Engineer: The target is the N-acetyltransferase GCN5 from Pseudomonas.

Target sequence: MASVQLPTSLDTARLRLVRPDLELAPRLAEALNASYGLHQDFLSWSKPHWSTGDTRDSLRRALEDFPQPVGEKKFFLLLRAETEPLVGCVGLKPRSGDEGGFDLGYWVRQGHARQGLMKEALAALIGQLAGQPLGLTTSSANIASQRLAQAVGFQCIQTITAARRSATFGICDTLVYQRPAL

Starting minibinder: MSRSERFALHLEDLIEYMYDEDDEEEERIDFSFLMSFFSLIDSDEEIEEVLSYASEESLERMVEVFEREASDKKSLTILGLLKRALRRKRQ

Co-folded model of the target and the binder:
Amino acid sequence: MASVQLPTSLDTARLRLVRPDLELAPRLAEALNASYGLHQDFLSWSKPHWSTGDTRDSLRRALEDFPQPVGEKKFFLLLRAETEPLVGCVGLKPRSGDEGGFDLGYWVRQGHARQGLMKEALAALIGQLAGQPLGLTTSSANIASQRLAQAVGFQCIQTITAARRSATFGICDTLVYQRPAL
Amino acid sequence: MSRSERFALHLEDLIEYMYDEDDEEEERIDFSFLMSFFSLIDSDEEIEEVLSYASEESLERMVEVFEREASDKKSLTILGLLKRALRRKRQ
Repeated sequence: MASVQLPTSLDTARLRLVRPDLELAPRLAEALNASYGLHQDFLSWSKPHWSTGDTRDSLRRALEDFPQPVGEKKFFLLLRAETEPLVGCVGLKPRSGDEGGFDLGYWVRQGHARQGLMKEALAALIGQLAGQPLGLTTSSANIASQRLAQAVGFQCIQTITAARRSATFGICDTLVYQRPAL
Repeated sequence: MSRSERFALHLEDLIEYMYDEDDEEEERIDFSFLMSFFSLIDSDEEIEEVLSYASEESLERMVEVFEREASDKKSLTILGLLKRALRRKRQ
């Protein structure tokens, strides 16, 4: 039960990373509704339409989870601009067991892959997790996610054959990535 | 949205990641990631259909990468398809 101190918020050159807040609900809905085209293939929870009620419920659950030792720690990416649009999310799911660490999940708003915004966010959050082993998994068809994982220091250590399915790509493998504690 | 259109959407998203000029540590991995992406598509005919949905700008960038890097039969075939798609887009 190693205690890891996570920031209340984290500023980067172009982003402000924030914890769940019910006031994000309209911006979260806008981001998810703009992203179904890409998200449907790799995010099982993705759906064509999110009301602000739907996203408020999601944010409420994320708020409830955040303080729990085994609960996921979500950070939302706000672009540092006049309206601070929501452009993505990173989730840190605590690993069970004595070694500690987190499994990372992330998504980018469609149309905001440019300029390395998610790479910037991941690098900043990983910097807050010094001493923690990190993992993630992604689809063998999700080339962008694989590139991103490699760019922030993850290495593929295992392939689980035929463990995923997407409408566009069909049956795919799960790629298991790890980043050792430094 | 058709399957080929969805493939093209993912291709455009991947290209946007590679358009990033963020750190001067030049991303020389563009060719290998593009080849990995194209390997997910079952046939040259389907690749050509996917490319018909790609923007002129994206086609130009991929041609530049493949002209520099393509050397084996598969990559040279894809270069040919890219060039054909670009010519059609410009007409």

Analyst: Every gain, loss or lack of change here is computed rather than measured, as are the structures.

Engineer: What do the binder substitutions L9->Y and Y19->W do in the first round?

Analyst: Computed binding stays about level, so neither is kept. In helix 1, Y9 retains leucine's contacts with target G37 and L38 and adds Q110. Loop residue W19 reaches target Q115, but binder D20 lets go of it, which may offset the gain.

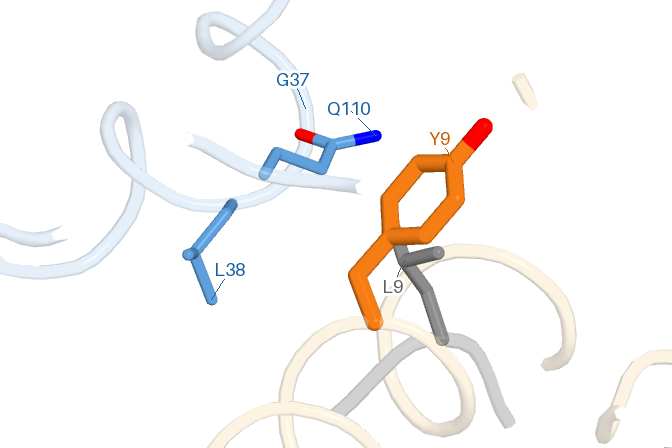
L9->Y is shown near target G37, L38 and Q110, with the old side chain gray, the new one orange and target residues blue. The close-ups each come from a single predicted structure, whose polar contacts are dashed; a bond that most other predictions lack is treated as absent in the text.

Engineer: What about F7->T, D13->I, E16->W and F37->V?

Analyst: They are predicted to destabilize the complex greatly. I13 adds target A113 and A144, and W16 lies against target R114. However, the smaller T7 loses target T168, and V37 loses target F169. Removing both phenylalanines may be costly, though no substitution is isolated.

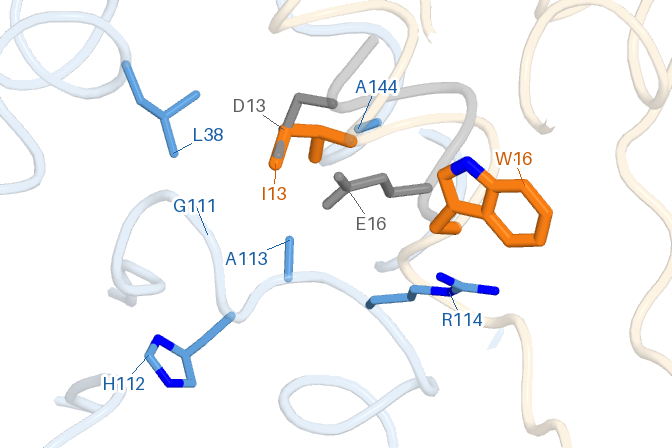
E16->W and D13->I are shown with target L38, A113, R114 and A144.

Engineer: And L14->K alone, again on the starting design?

Analyst: Computed binding goes down sharply. From helix 1, leucine touches target I143 and A144, whereas lysine keeps only A144. The binder shifts, and its F37 leaves target I143 and F169. This nonpolar patch probably accommodates a charge poorly.

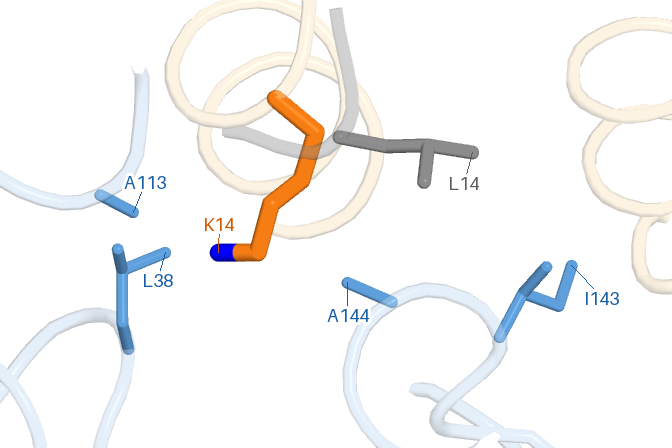
L14->K appears among target L38, A113, I143 and A144.

Engineer: How does R3->K fare?

Analyst: It is predicted to stabilize the complex, giving a new best design so far. Early in helix 1, arginine hydrogen-bonds to the backbone of target T168, while lysine only grazes that residue. The contacts don't explain the gain.

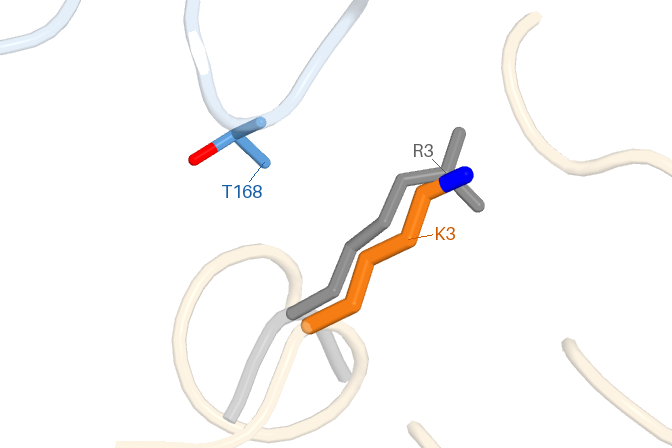
R3->K is shown beside target T168.

Engineer: With K3 carried forward, what comes of E26->N and S36->L?

Analyst: Computed binding goes down, so both are dropped. In helix 2, N26 loses a faint contact with target R147, and L36 settles against target I143. Binder F33 loses target Q146 and Q150, and binder E16 loses its hydrogen bond to target A113. Either the extra bulk or the missing negative charge near R147 could be responsible.

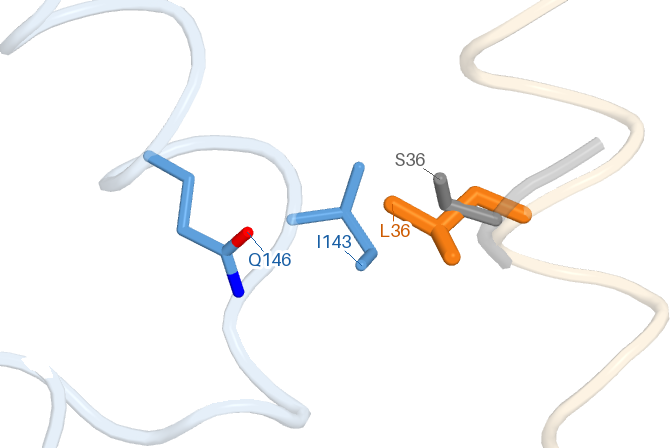
S36->L is shown with target I143 and Q146.

Engineer: The next round has L9->Y, E16->Q, D20->N and L40->M. What happens?

Analyst: A large destabilization is predicted. Y9 loses target L38 and Q110, Q16 trades target G111 and A113 for R114, and N20 loosens from target Q115. M40 keeps leucine's partners. Neutralizing two acids near the target's positive R114 may contribute, but the effects can't be separated.

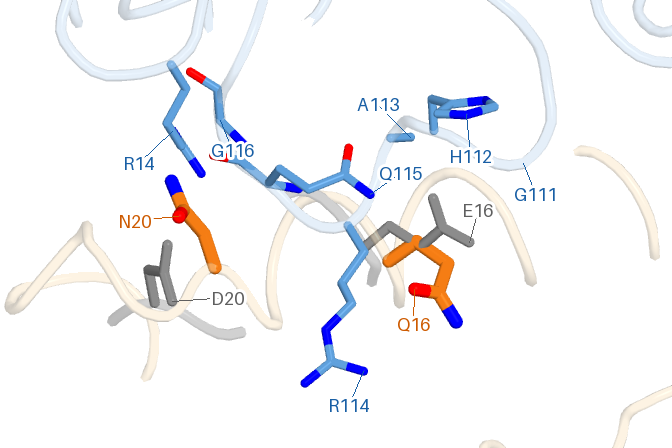
E16->Q and D20->N appear along the target stretch from G111 to G116.

Engineer: What about L9->V, E16->A, E21->K and E57->L?

Analyst: Predicted stability hardly changes, and none is kept. V9 loses target G37. A16 gives up target G111 and A113 but forms backbone hydrogen bonds with Q115 and G116, perhaps in compensation. Loop residue K21 has no lasting partner, and L57 in helix 4 only brushes target R114.

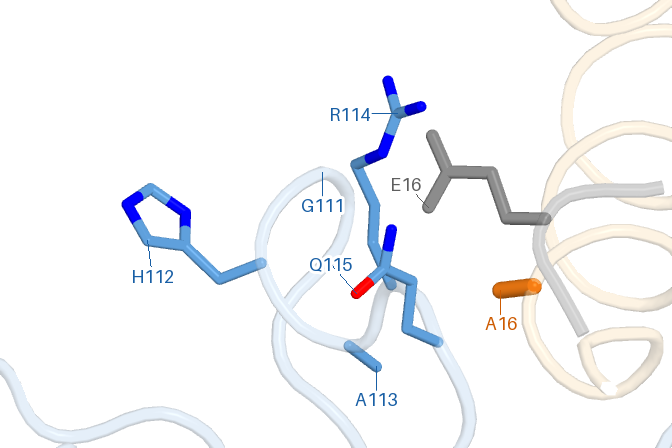
E16->A is shown with target G111 through Q115.

Engineer: And D20->L by itself?

Analyst: The computed effect is neutral, so D20 stays. This loop position exchanges target Q115 for K119, whose long hydrocarbon stem can suit leucine. The acid at binder position 20 therefore seems dispensable on its own.

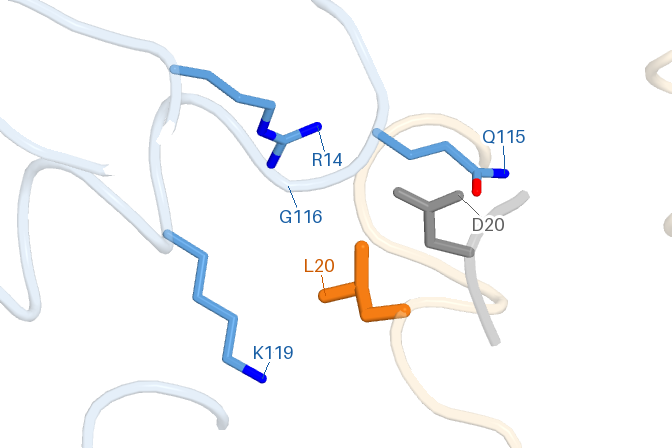
D20->L appears near target R14, Q115, G116 and K119.

Engineer: What does Y19->Q do next door?

Analyst: It leaves computed binding about where it was and is set aside. Tyrosine has no stable contact, and glutamine merely skims target K119, suggesting that this side chain contributes little.

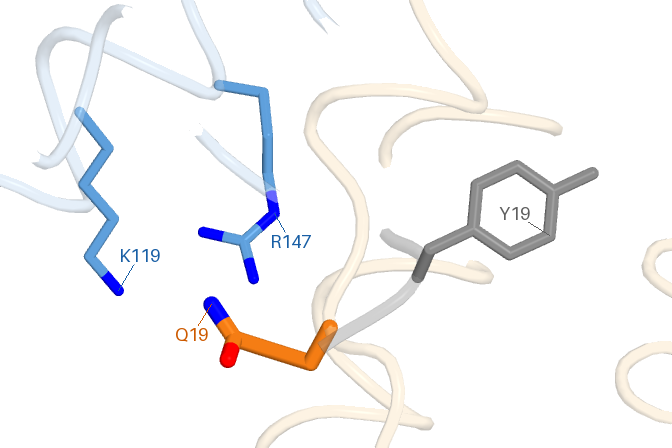
Y19->Q is shown near target K119 and R147, with the old binder laid onto the new pose.

Engineer: How about F33->R in helix 2?

Analyst: That is predicted to destabilize the complex. Phenylalanine lies across target I143, Q146, R147 and Q150. Arginine hydrogen-bonds to Q150 but loses Q146, and binder L40 comes off target I143. The new bond probably cannot repay losing the ring and placing a positive charge beside R147.

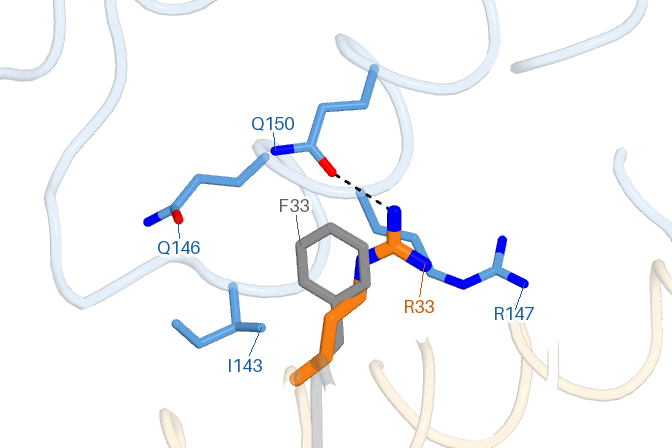
F33->R is shown against target I143, Q146, R147 and Q150.

Engineer: And F33->Y, together with Y19->F, E21->S and T77->I?

Analyst: No real change in binding is predicted, so the best design so far still carries only R3->K. Y33 loses target Q150 but holds I143, Q146 and R147, while the other substituted residues make no lasting contact. An uncharged aromatic ring appears to suit this spot better than arginine.

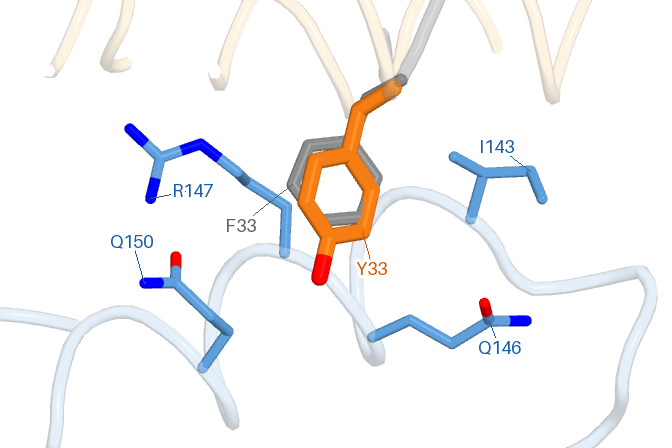
F33->Y is shown against target I143, Q146, R147 and Q150.

Engineer: What follows from F7->M and E16->D?

Analyst: Computed binding goes up, and both are carried forward. M7 keeps phenylalanine's contacts with target T168 and F169. Further along helix 1, D16 replaces a hydrogen bond to the backbone of target A113 with one to that of R114, and its own backbone bonds to target G116. The shorter acid may fit this loop more closely, though M7 could share the credit.

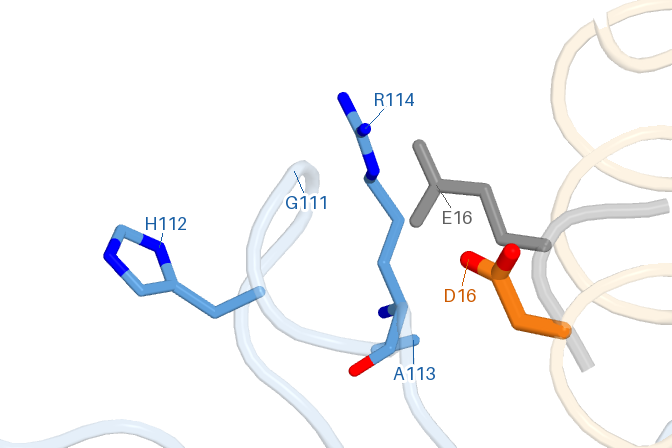
E16->D appears beside target G111, H112, A113 and R114.

Engineer: On that design, what does R84->A do?

Analyst: Predicted stability is essentially unchanged, and R84 stays. Neither side chain at this helix 5 position engages the target.

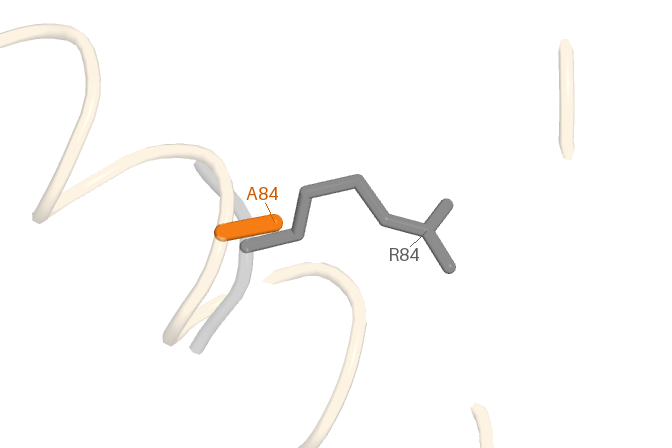
R84->A is shown with no target residue close enough to draw.

Engineer: What about M1->S, L9->F, D16->A and F37->I?

Analyst: Computed binding goes far down. A16 still touches target A113 but loses the hydrogen bonds to R114 and G116. S1 loosens from target G37, and binder D13 and Y17 lose target A144, while F9 and I37 keep their positions' partners. The lost bonds may matter, since the earlier neutral round with A16 had backbone bonds to this loop, but alanine is isolated in neither case.

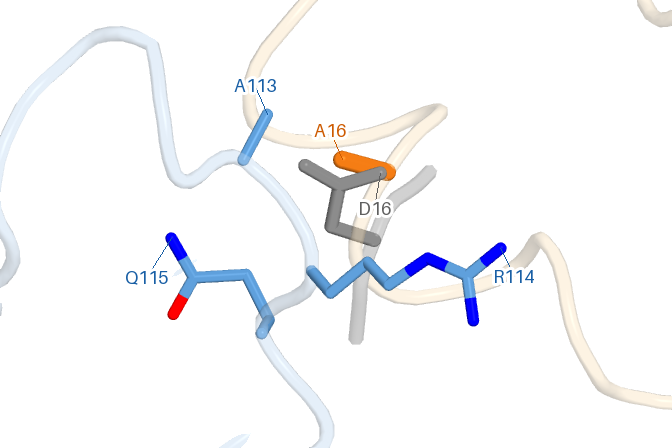
D16->A is shown with target A113, R114 and Q115.

Engineer: How do L9->R and L14->F turn out?

Analyst: The pair is predicted to destabilize the complex and is discarded. R9 largely withdraws from target G37, L38 and Q110, while F14 retains target I143, A144 and R147. Binder D16 also loses its bond to target G116. Arginine may be a poor replacement for a nonpolar contact, or the larger ring may nudge helix 1.

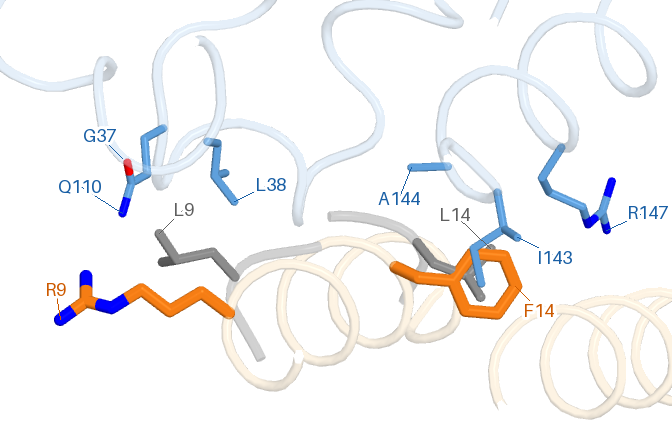
L14->F and L9->R appear with target G37, L38, Q110, I143, A144 and R147.

Engineer: And D13->L, Y19->S, E21->D and S36->A?

Analyst: Together they are predicted to stabilize the complex, and all are kept. L13 holds target L38 and A144 and adds V108 and A113, while the other three have little or no contact. Binder Y17 gains a backbone hydrogen bond to target K119. Replacing a charge in a nonpolar pocket is a plausible cause, but L13 is not isolated, and the similar I13 was part of a set that fared much worse.

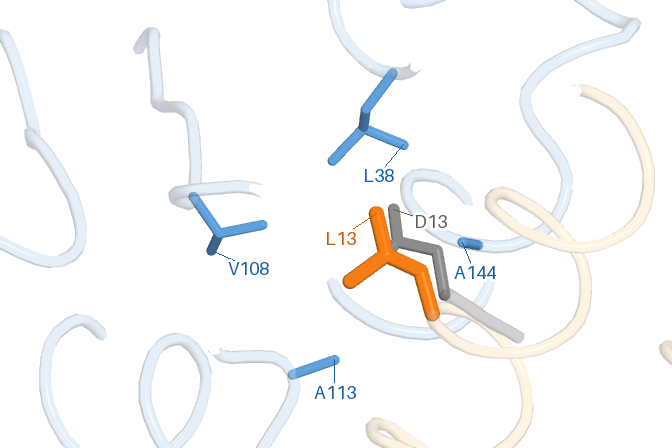
D13->L is shown among target L38, V108, A113 and A144.

Engineer: Which design is best overall?

Analyst: It combines R3->K, F7->M, D13->L, E16->D, Y19->S, E21->D and S36->A, and its computed binding is far better than the starting design's.

Final sequence: MSKSERMALHLELLIDYMSDDDDEEEERIDFSFLMAFFSLIDSDEEIEEVLSYASEESLERMVEVFEREASDKKSLTILGLLKRALRRKRQ

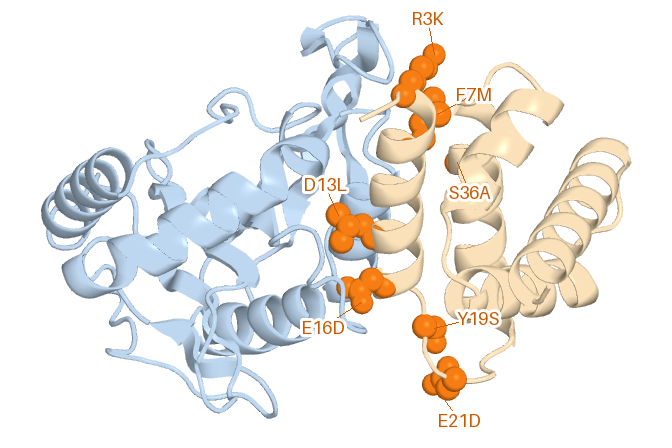
The whole final complex is shown with the target pale blue, the binder pale orange and side chains that differ from the start as orange spheres.

Engineer: So what does this target want from a binder?

Analyst: The predictions favor a largely nonpolar face on helices 1 and 2. Binder L9, L13 and L14 cover the patch around target L38, V108, I143 and A144, and Y17 extends it to target M118 and L148. Binder M7, F37 and L40 between them cover target I143 and F169, and position 33 suits an aromatic ring against target I143, Q146 and R147.

Polar contacts border that face. Binder R6 and H10 hydrogen-bond to target T168 and D41, respectively. In the final model, the short acid D16 bonds to the backbone of target Q115 and G116, and binder E26 and D30 form salt bridges with target R147.

The predictions argue most clearly against positive charges at binder positions 14 and 33. With less certainty, because those substitutions came in groups, they disfavor arginine at 9, shrinking F37 and losing position 16's hydrogen bonds. Single substitutions at 19, 20 and 84 make little computed difference.